A methionine on a helix of formin-binding protein 1-like lies at the centre of the site addressed here, among nonpolar side chains with polar ones at the rim. An 86-residue minibinder faces it with its second and third helices. However plausible they look, the structures and binding effects described here are computed predictions, not measurements.

Target sequence: GPLGSHMKGPALEDFSHLPPEQRRKRLQQRIDELSRELQKEMDQKDALNKMKDVYEKNPQMGDPSSLHPKIAETTSNIERLRMEIHKNEAWLSEVEGKVSQRSE

Starting binder, the first working design: SAAEREIAELREALKSLGKRVVAISSAASSPGLSERQRRAIAEAAEGARREVRRIFRQIDRLFREVGPNEVVDLLLELGEIIAGLV

Predicted structure:
Amino acid sequence: GPLGSHMKGPALEDFSHLPPEQRRKRLQQRIDELSRELQKEMDQKDALNKMKDVYEKNPQMGDPSSLHPKIAETTSNIERLRMEIHKNEAWLSEVEGKVSQRSE
Amino acid sequence: SAAEREIAELREALKSLGKRVVAISSAASSPGLSERQRRAIAEAAEGARREVRRIFRQIDRLFREVGPNEVVDLLLELGEIIAGLV
């Protein structure tokens, strides 16, 4: 049967044990890391599209469809990273509300 | 690293190929070519196309090992060289 394997992974670091100010910093660091990874994947997709153009202009060299698995993988990574960034941004917004309340 | 060495070697091969293609195009543009000269130029162009295919296979293999970001500029340069053969 299905299993609950949601507990472990580098993208799911739990900062809830930290004070709000430190948790805010760690969430921002995580967002920055994820954003850098997202930019890398977007650059890869751009590179793959440029390569596909060369393949299409030169069909005797290679089949442009041979790039499809990597394009699909990169596209999937982009969507995953966007979702992770959005989730961490929501958590950061929540923590920033708590930091504001504490300063009162 | 081994990949950086391969990329450097491919870059040198592309420079050499580019010079060959320019020379072929220049010769093909000369007025008054004899039939023998035309055949020699066609044979040189075919040789350049074989080198294009060899380099392309190496770029494609390397792409699968190190990803598209590391090799896209090599492939774009190869595409420019191919356009010069046309």

## Round 1: Phe63

What comes of tyrosine in place of Phe63, a residue in the binder's second helix that rests against the target's Leu48, Met51, Leu67 and Lys70?

The mutation is predicted to be damaging and is dropped. Tyrosine keeps only Met51 and Leu67, the binder shifts, and its Asn69 loses a hydrogen bond to the target's Gln44 backbone. The added hydroxyl probably fits poorly in this largely nonpolar spot.

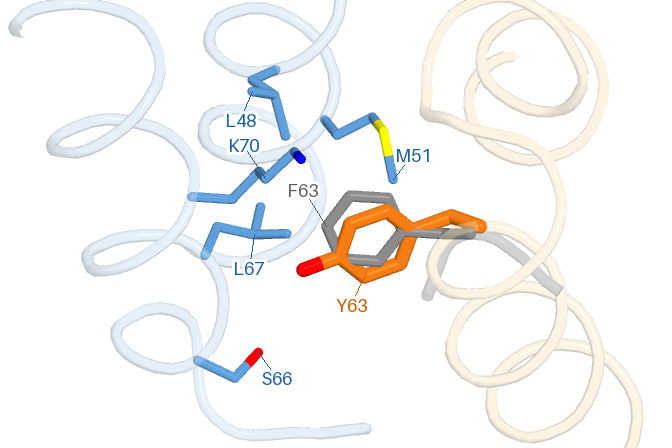
Tyrosine (orange) in place of Phe63 (gray), with target Leu48, Met51, Leu67 and Lys70 (blue). Throughout, dashed lines are the polar contacts of just the one model drawn; a bond that most other predictions lack is treated as absent in the text.

## Round 2: Arg64

The binder's neighbouring Arg64 only grazes the target's Ser66. How does glutamate fare in its place?

It is predicted to be severely damaging, so arginine stays. No reliable bound arrangement emerges. Reversing the charge may upset the local electrostatics, but so faint a contact does not explain the loss.

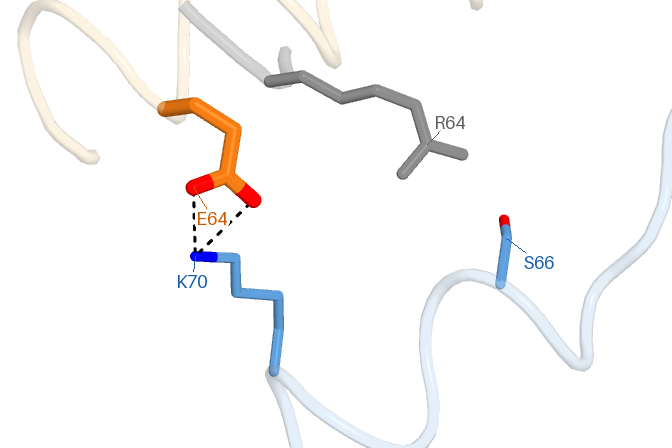
Glutamate in place of Arg64, with target Ser66 and Lys70.

## Round 3: Val72

What about glutamate in place of Val72, which sits in the binder's third helix against the target's Ala47, Lys50 and Met51?

This is predicted to be highly damaging and is discarded. The binder can no longer be placed with confidence. Although Lys50 offers an opposite charge, burying a carboxylate beside alanine and methionine probably costs more than a salt bridge could repay.

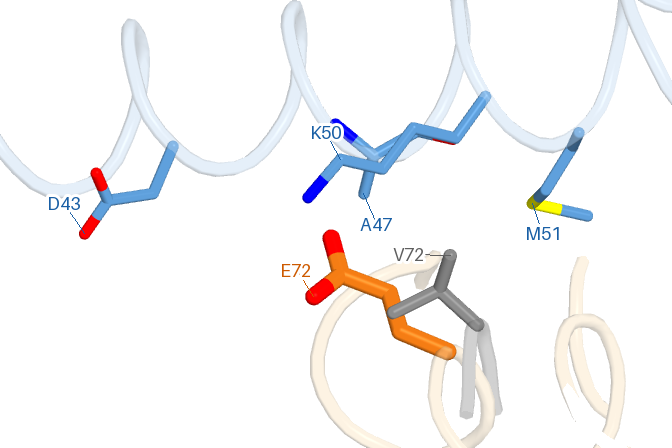
Glutamate in place of Val72, overlaid on the earlier pose, with target Asp43, Ala47, Lys50 and Met51.

## Round 4: Val71

Also in the third helix, the binder's Val71 just brushes the target's Met51. What does tyrosine do in its place?

Tyrosine is predicted to be very damaging, and valine remains. How the chains meet becomes uncertain, perhaps because the large ring has too little room.

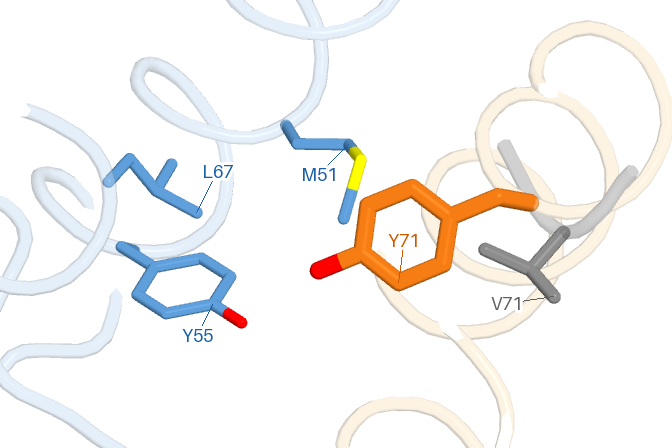
Tyrosine in place of Val71, overlaid on the earlier pose, with target Met51, Tyr55 and Leu67.

## Round 5: Arg64

What follows from alanine in place of the binder's Arg64, with its faint contact to the target's Ser66?

Alanine is predicted to be damaging, though less so than glutamate, and is not kept. Again the complex has no dependable geometry. Since removing the positive charge hurts and reversing it hurts more, the charge itself may matter, possibly within the binder.

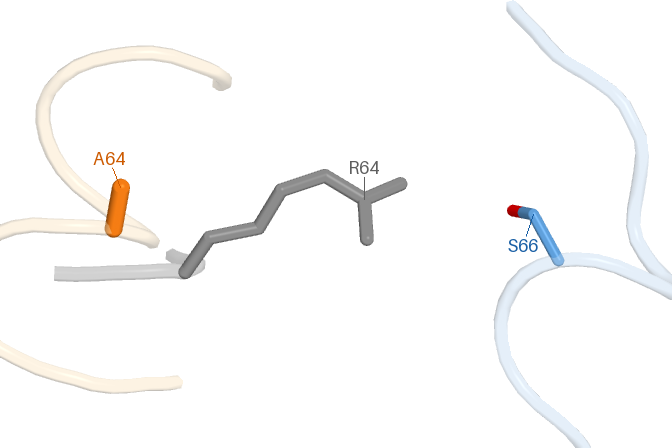
Alanine in place of Arg64, with target Ser66.

## Round 6: Val71

How does the binder respond to isoleucine in place of Val71, which scarcely reaches the target's Met51?

The mutation is predicted to be damaging and is set aside. Isoleucine does settle against Met51, so the contacts alone do not account for the result. Taken with tyrosine, it suggests a cost that grows with bulk.

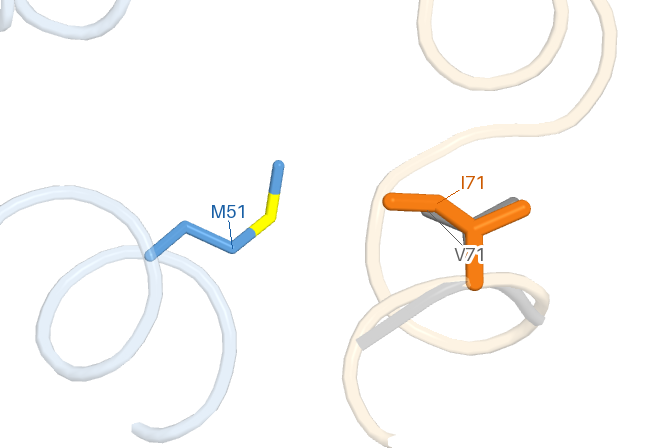
Isoleucine in place of Val71, with target Met51.

## Round 7: Phe56

In the binder's second helix, Phe56 lies against the target's Tyr55, Met61 and Gly62. What happens with tryptophan in its place?

Predicted to be damaging, the mutation is left behind. Tryptophan touches Met61 and hydrogen-bonds to its backbone, and the binder's Leu78 also reaches Met61. However, the ring leaves Tyr55 and Gly62, and the binder's Asp60 loses its hydrogen bond to Tyr55. The larger ring seems to disturb more than it adds.

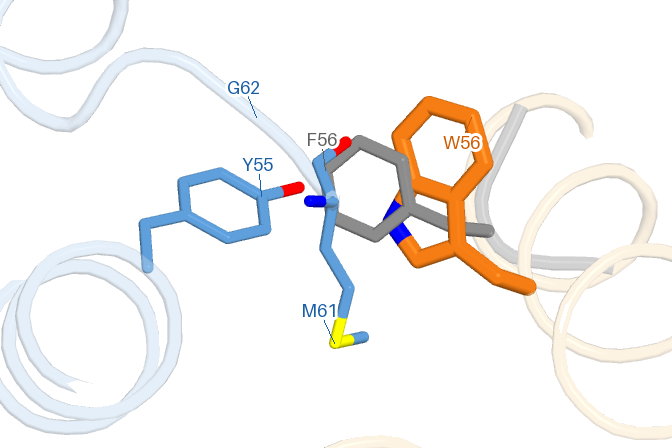
Tryptophan in place of Phe56, with target Tyr55, Met61 and Gly62.

## Round 8: Phe63

What is the effect of valine in place of the binder's Phe63, whose ring spans the target's Leu48, Met51, Leu67 and Lys70?

It is predicted to be severely damaging, and phenylalanine stays. The binder finds no convincing position. Valine is probably too short to bridge these residues, and it suits helices less well. Together with tyrosine, it points to a need for a large, wholly nonpolar side chain.

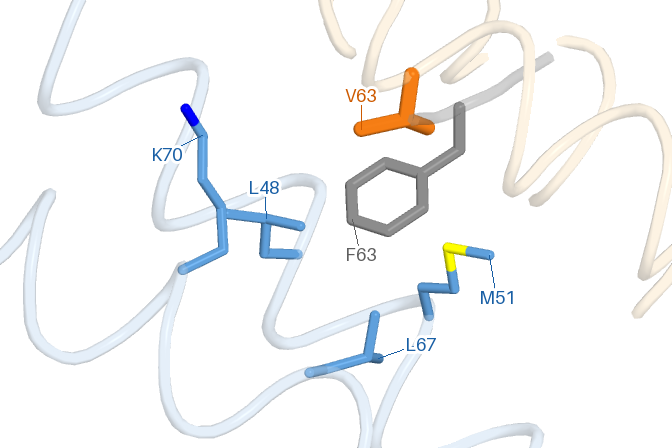
Valine in place of Phe63, with target Leu48, Met51, Leu67 and Lys70.

## Round 9: Asn69

Early in the binder's third helix, Asn69 touches the target's Asp43 and Gln44 and hydrogen-bonds to the Gln44 backbone. How does valine fare in its place?

Valine is predicted to be advantageous and enters the working design. It gives up the hydrogen bond but keeps both neighbours, while the binder's Pro68 gains contact with the target's Ala47. Closer seating may outweigh a bond for which water competes.

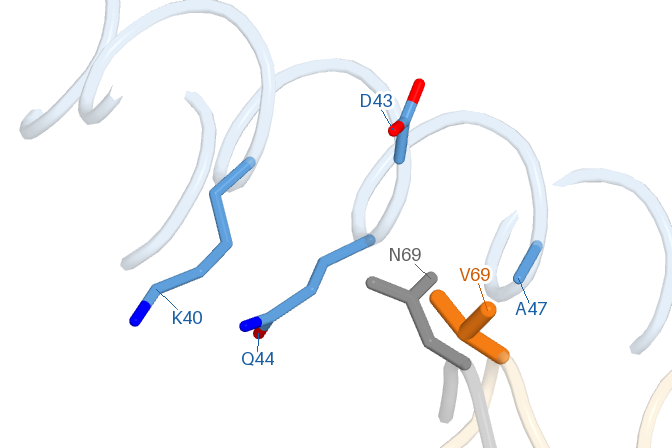
Valine in place of Asn69, with target Lys40, Asp43, Gln44 and Ala47.

## Round 10: Pro68

What about glycine in place of Pro68, which meets the target's Gln44, Ala47 and Leu48 at the start of the binder's third helix?

Glycine is predicted to be highly damaging and is rejected. The bound arrangement becomes unclear. Proline supplies both nonpolar surface and a stiff backbone, and losing them probably loosens this end of the interface.

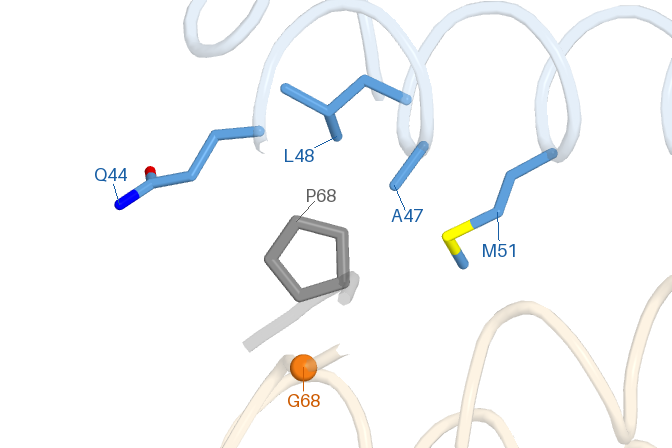
Glycine in place of Pro68, overlaid on the earlier pose, with target Gln44, Ala47, Leu48 and Met51.

## Round 11: Pro68

And what of valine in place of the binder's Pro68, against the same Gln44, Ala47 and Leu48 of the target?

This too is predicted to be highly damaging, so proline remains. No trustworthy complex results. Nonpolar character alone appears insufficient, which suggests that the ring's shape or its restraint on the backbone matters.

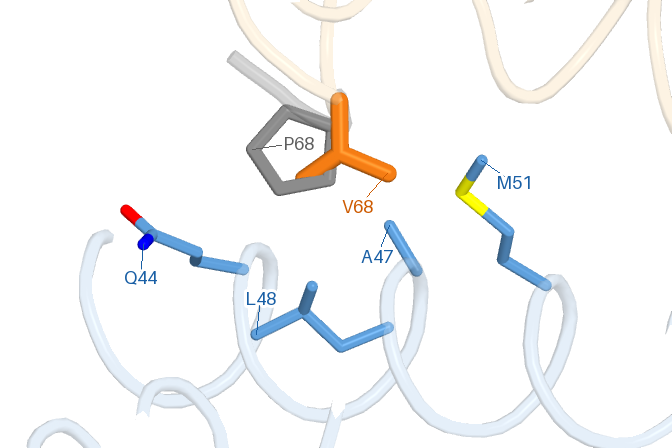
Valine in place of Pro68, with target Gln44, Ala47, Leu48 and Met51.

## Round 12: Leu75

Midway along the third helix, the binder's Leu75 presses on the target's Met51, Val54 and Tyr55. What does glycine do in its place?

The mutation is predicted to be damaging and is not adopted. Glycine only skims Met51 and Val54 and loses Tyr55. It likely leaves a gap over this hydrophobic patch and may weaken the helix.

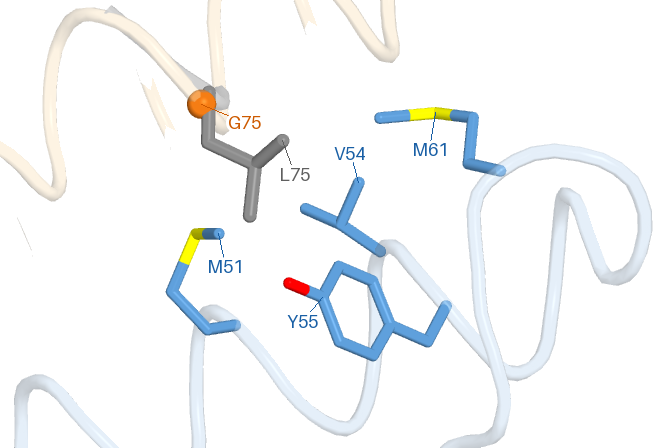
Glycine in place of Leu75, with target Met51, Val54, Tyr55 and Met61.

## Round 13: Val72

What comes of threonine in place of the binder's Val72, nestled among the target's Ala47, Lys50 and Met51?

Threonine is predicted to be severely damaging, and valine is retained. The binder's placement is left in doubt. The two side chains are nearly the same shape, with a hydroxyl replacing a methyl, so polarity is the likely problem, as with glutamate.

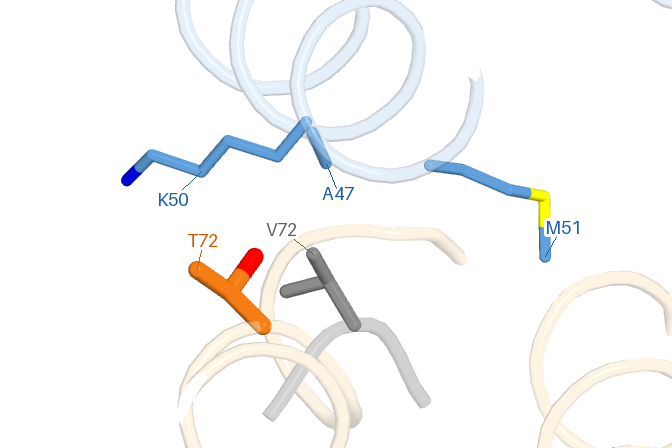
Threonine in place of Val72, with target Ala47, Lys50 and Met51.

## Round 14: Ile82

Late in the binder's third helix, Ile82 touches the target's Met61 and its loop residue Asn58. What happens with histidine in its place?

Histidine is predicted to be tolerated, with essentially no change, and the working design keeps isoleucine. The ring meets the same partners, suggesting that this edge of the site accepts some polarity.

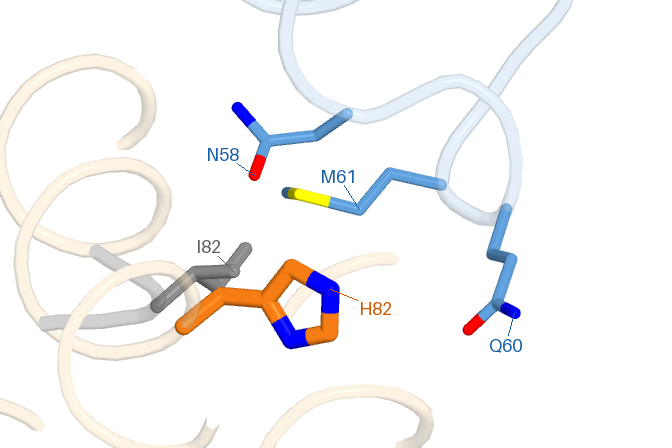
Histidine in place of Ile82, with target Asn58, Gln60 and Met61.

## Round 15: Phe56

How does the binder respond to leucine in place of Phe56, whose ring contacts the target's Tyr55, Met61 and Gly62?

The mutation is predicted to be advantageous and is carried forward. Leucine itself keeps only Met61. Elsewhere, binder Leu75 gains target Met61, binder Leu76 trades target Lys50 for Val54, and binder Ile82 loses target Asn58. A smaller side chain may let the third helix settle better on nonpolar surface, which would also fit the setback with tryptophan.

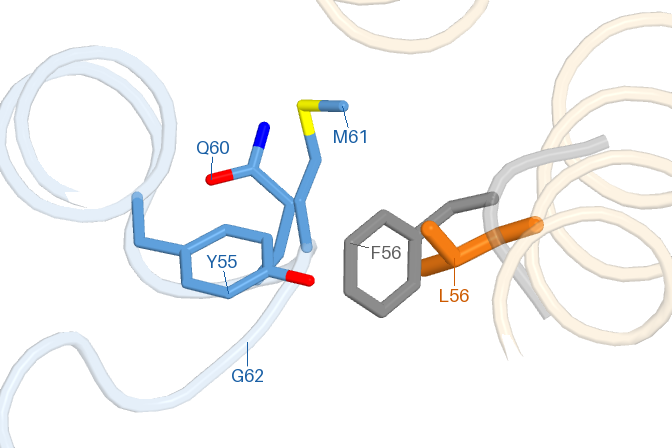
Leucine in place of Phe56, with target Tyr55, Gln60, Met61 and Gly62.

## Round 16: Leu75

What is the effect of methionine in place of the binder's Leu75, which now meets the target's Met51, Val54, Tyr55 and Met61?

Predicted to be tolerated but neutral, methionine is not taken up. It loses Val54 and keeps the rest. A flexible nonpolar chain of similar size apparently covers the patch about as well.

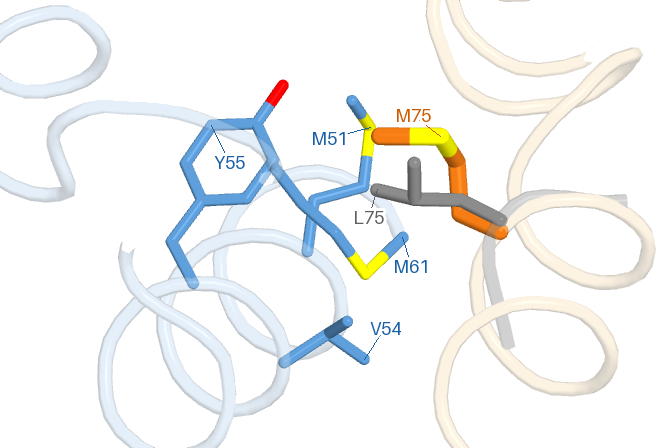
Methionine in place of Leu75, with target Met51, Val54, Tyr55 and Met61.

## Round 17: Ile82

The binder's Ile82 now rests only on the target's Met61. What follows from valine in its place?

This mutation is predicted to be advantageous and joins the working design. Though smaller, valine reaches the target's Asn58 and Gln60 as well as Met61. Trimming the side chain may let the end of the helix approach more closely.

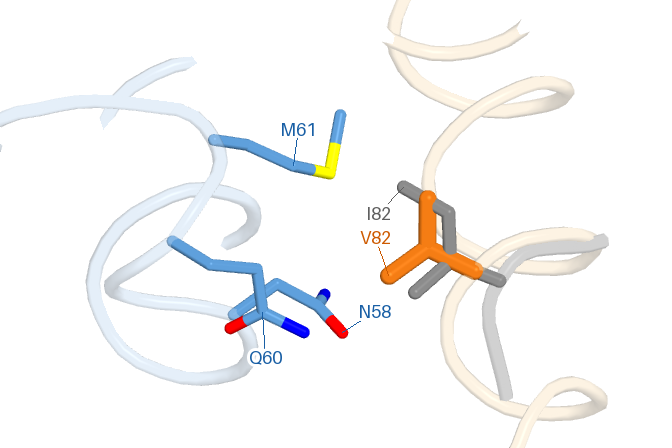
Valine in place of Ile82, with target Asn58, Gln60 and Met61.

## Round 18: Gly79

What about tyrosine in place of Gly79, where the binder's third helix lightly touches the target's Val54, Asn58 and Met61?

Tyrosine is predicted to be very damaging, so glycine stays. No credible bound position is found. The helix probably passes too close to the target here to admit a ring.

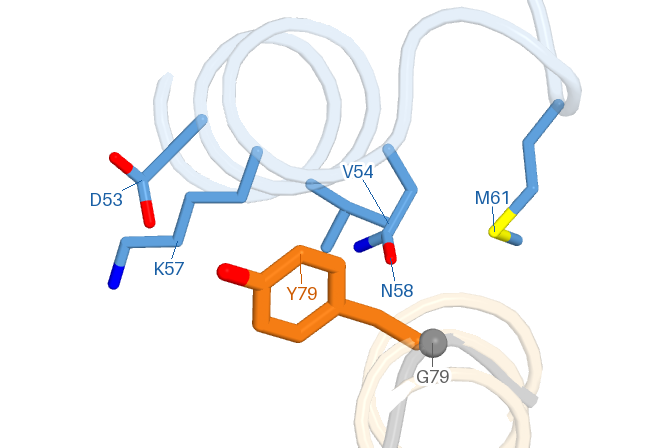
Tyrosine in place of Gly79, overlaid on the earlier pose, with target Asp53, Val54, Lys57, Asn58 and Met61.

## Which design comes out ahead?

The best design carries leucine in place of Phe56, valine in place of Asn69 and valine in place of Ile82. Together these mutations are predicted to be strongly advantageous over the start, and the interface is modelled with confidence.

Final sequence: SAAEREIAELREALKSLGKRVVAISSAASSPGLSERQRRAIAEAAEGARREVRRILRQIDRLFREVGPVEVVDLLLELGEIVAGLV

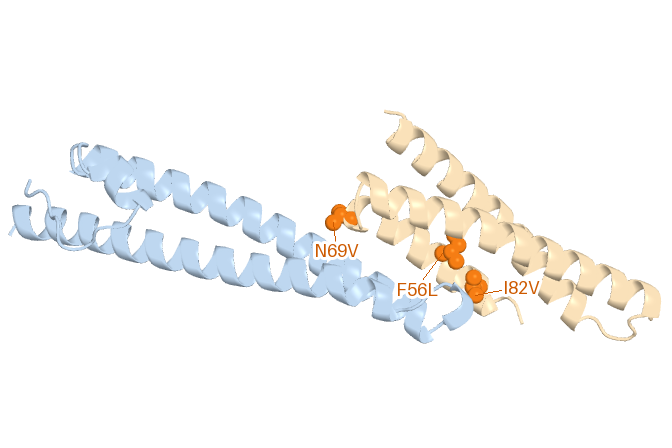
The whole final complex, with the target pale blue, the binder pale orange and the side chains that differ from the start as orange spheres.

## What does this target want from a binder?

The predictions favor a closely fitted nonpolar face over the target's Met51 and Met61. Around Met51, the binder's Phe63, Pro68, Val72 and Leu75 carry the interface. They call for an aromatic ring without a hydroxyl at 63, proline at 68, a small nonpolar side chain at 72, and leucine or methionine at 75.

Toward the ends, the predictions favor modest aliphatic side chains: valine at binder position 69 beside the target's Asp43 and Gln44, and leucine at 56 and valine at 82 around its Met61. The binder's Leu76 and Leu78 add contacts, though neither is tested by mutation.

In the binder, the things to avoid are polarity at 63 and 72, extra bulk at 56 and 71, a large ring at 79, sharply shortened side chains at 63 and 75, and the loss of Pro68 or Arg64. Even residues that hardly touch the target can be costly to replace, and the predictions appear to favor overall fit above any single added contact or hydrogen bond.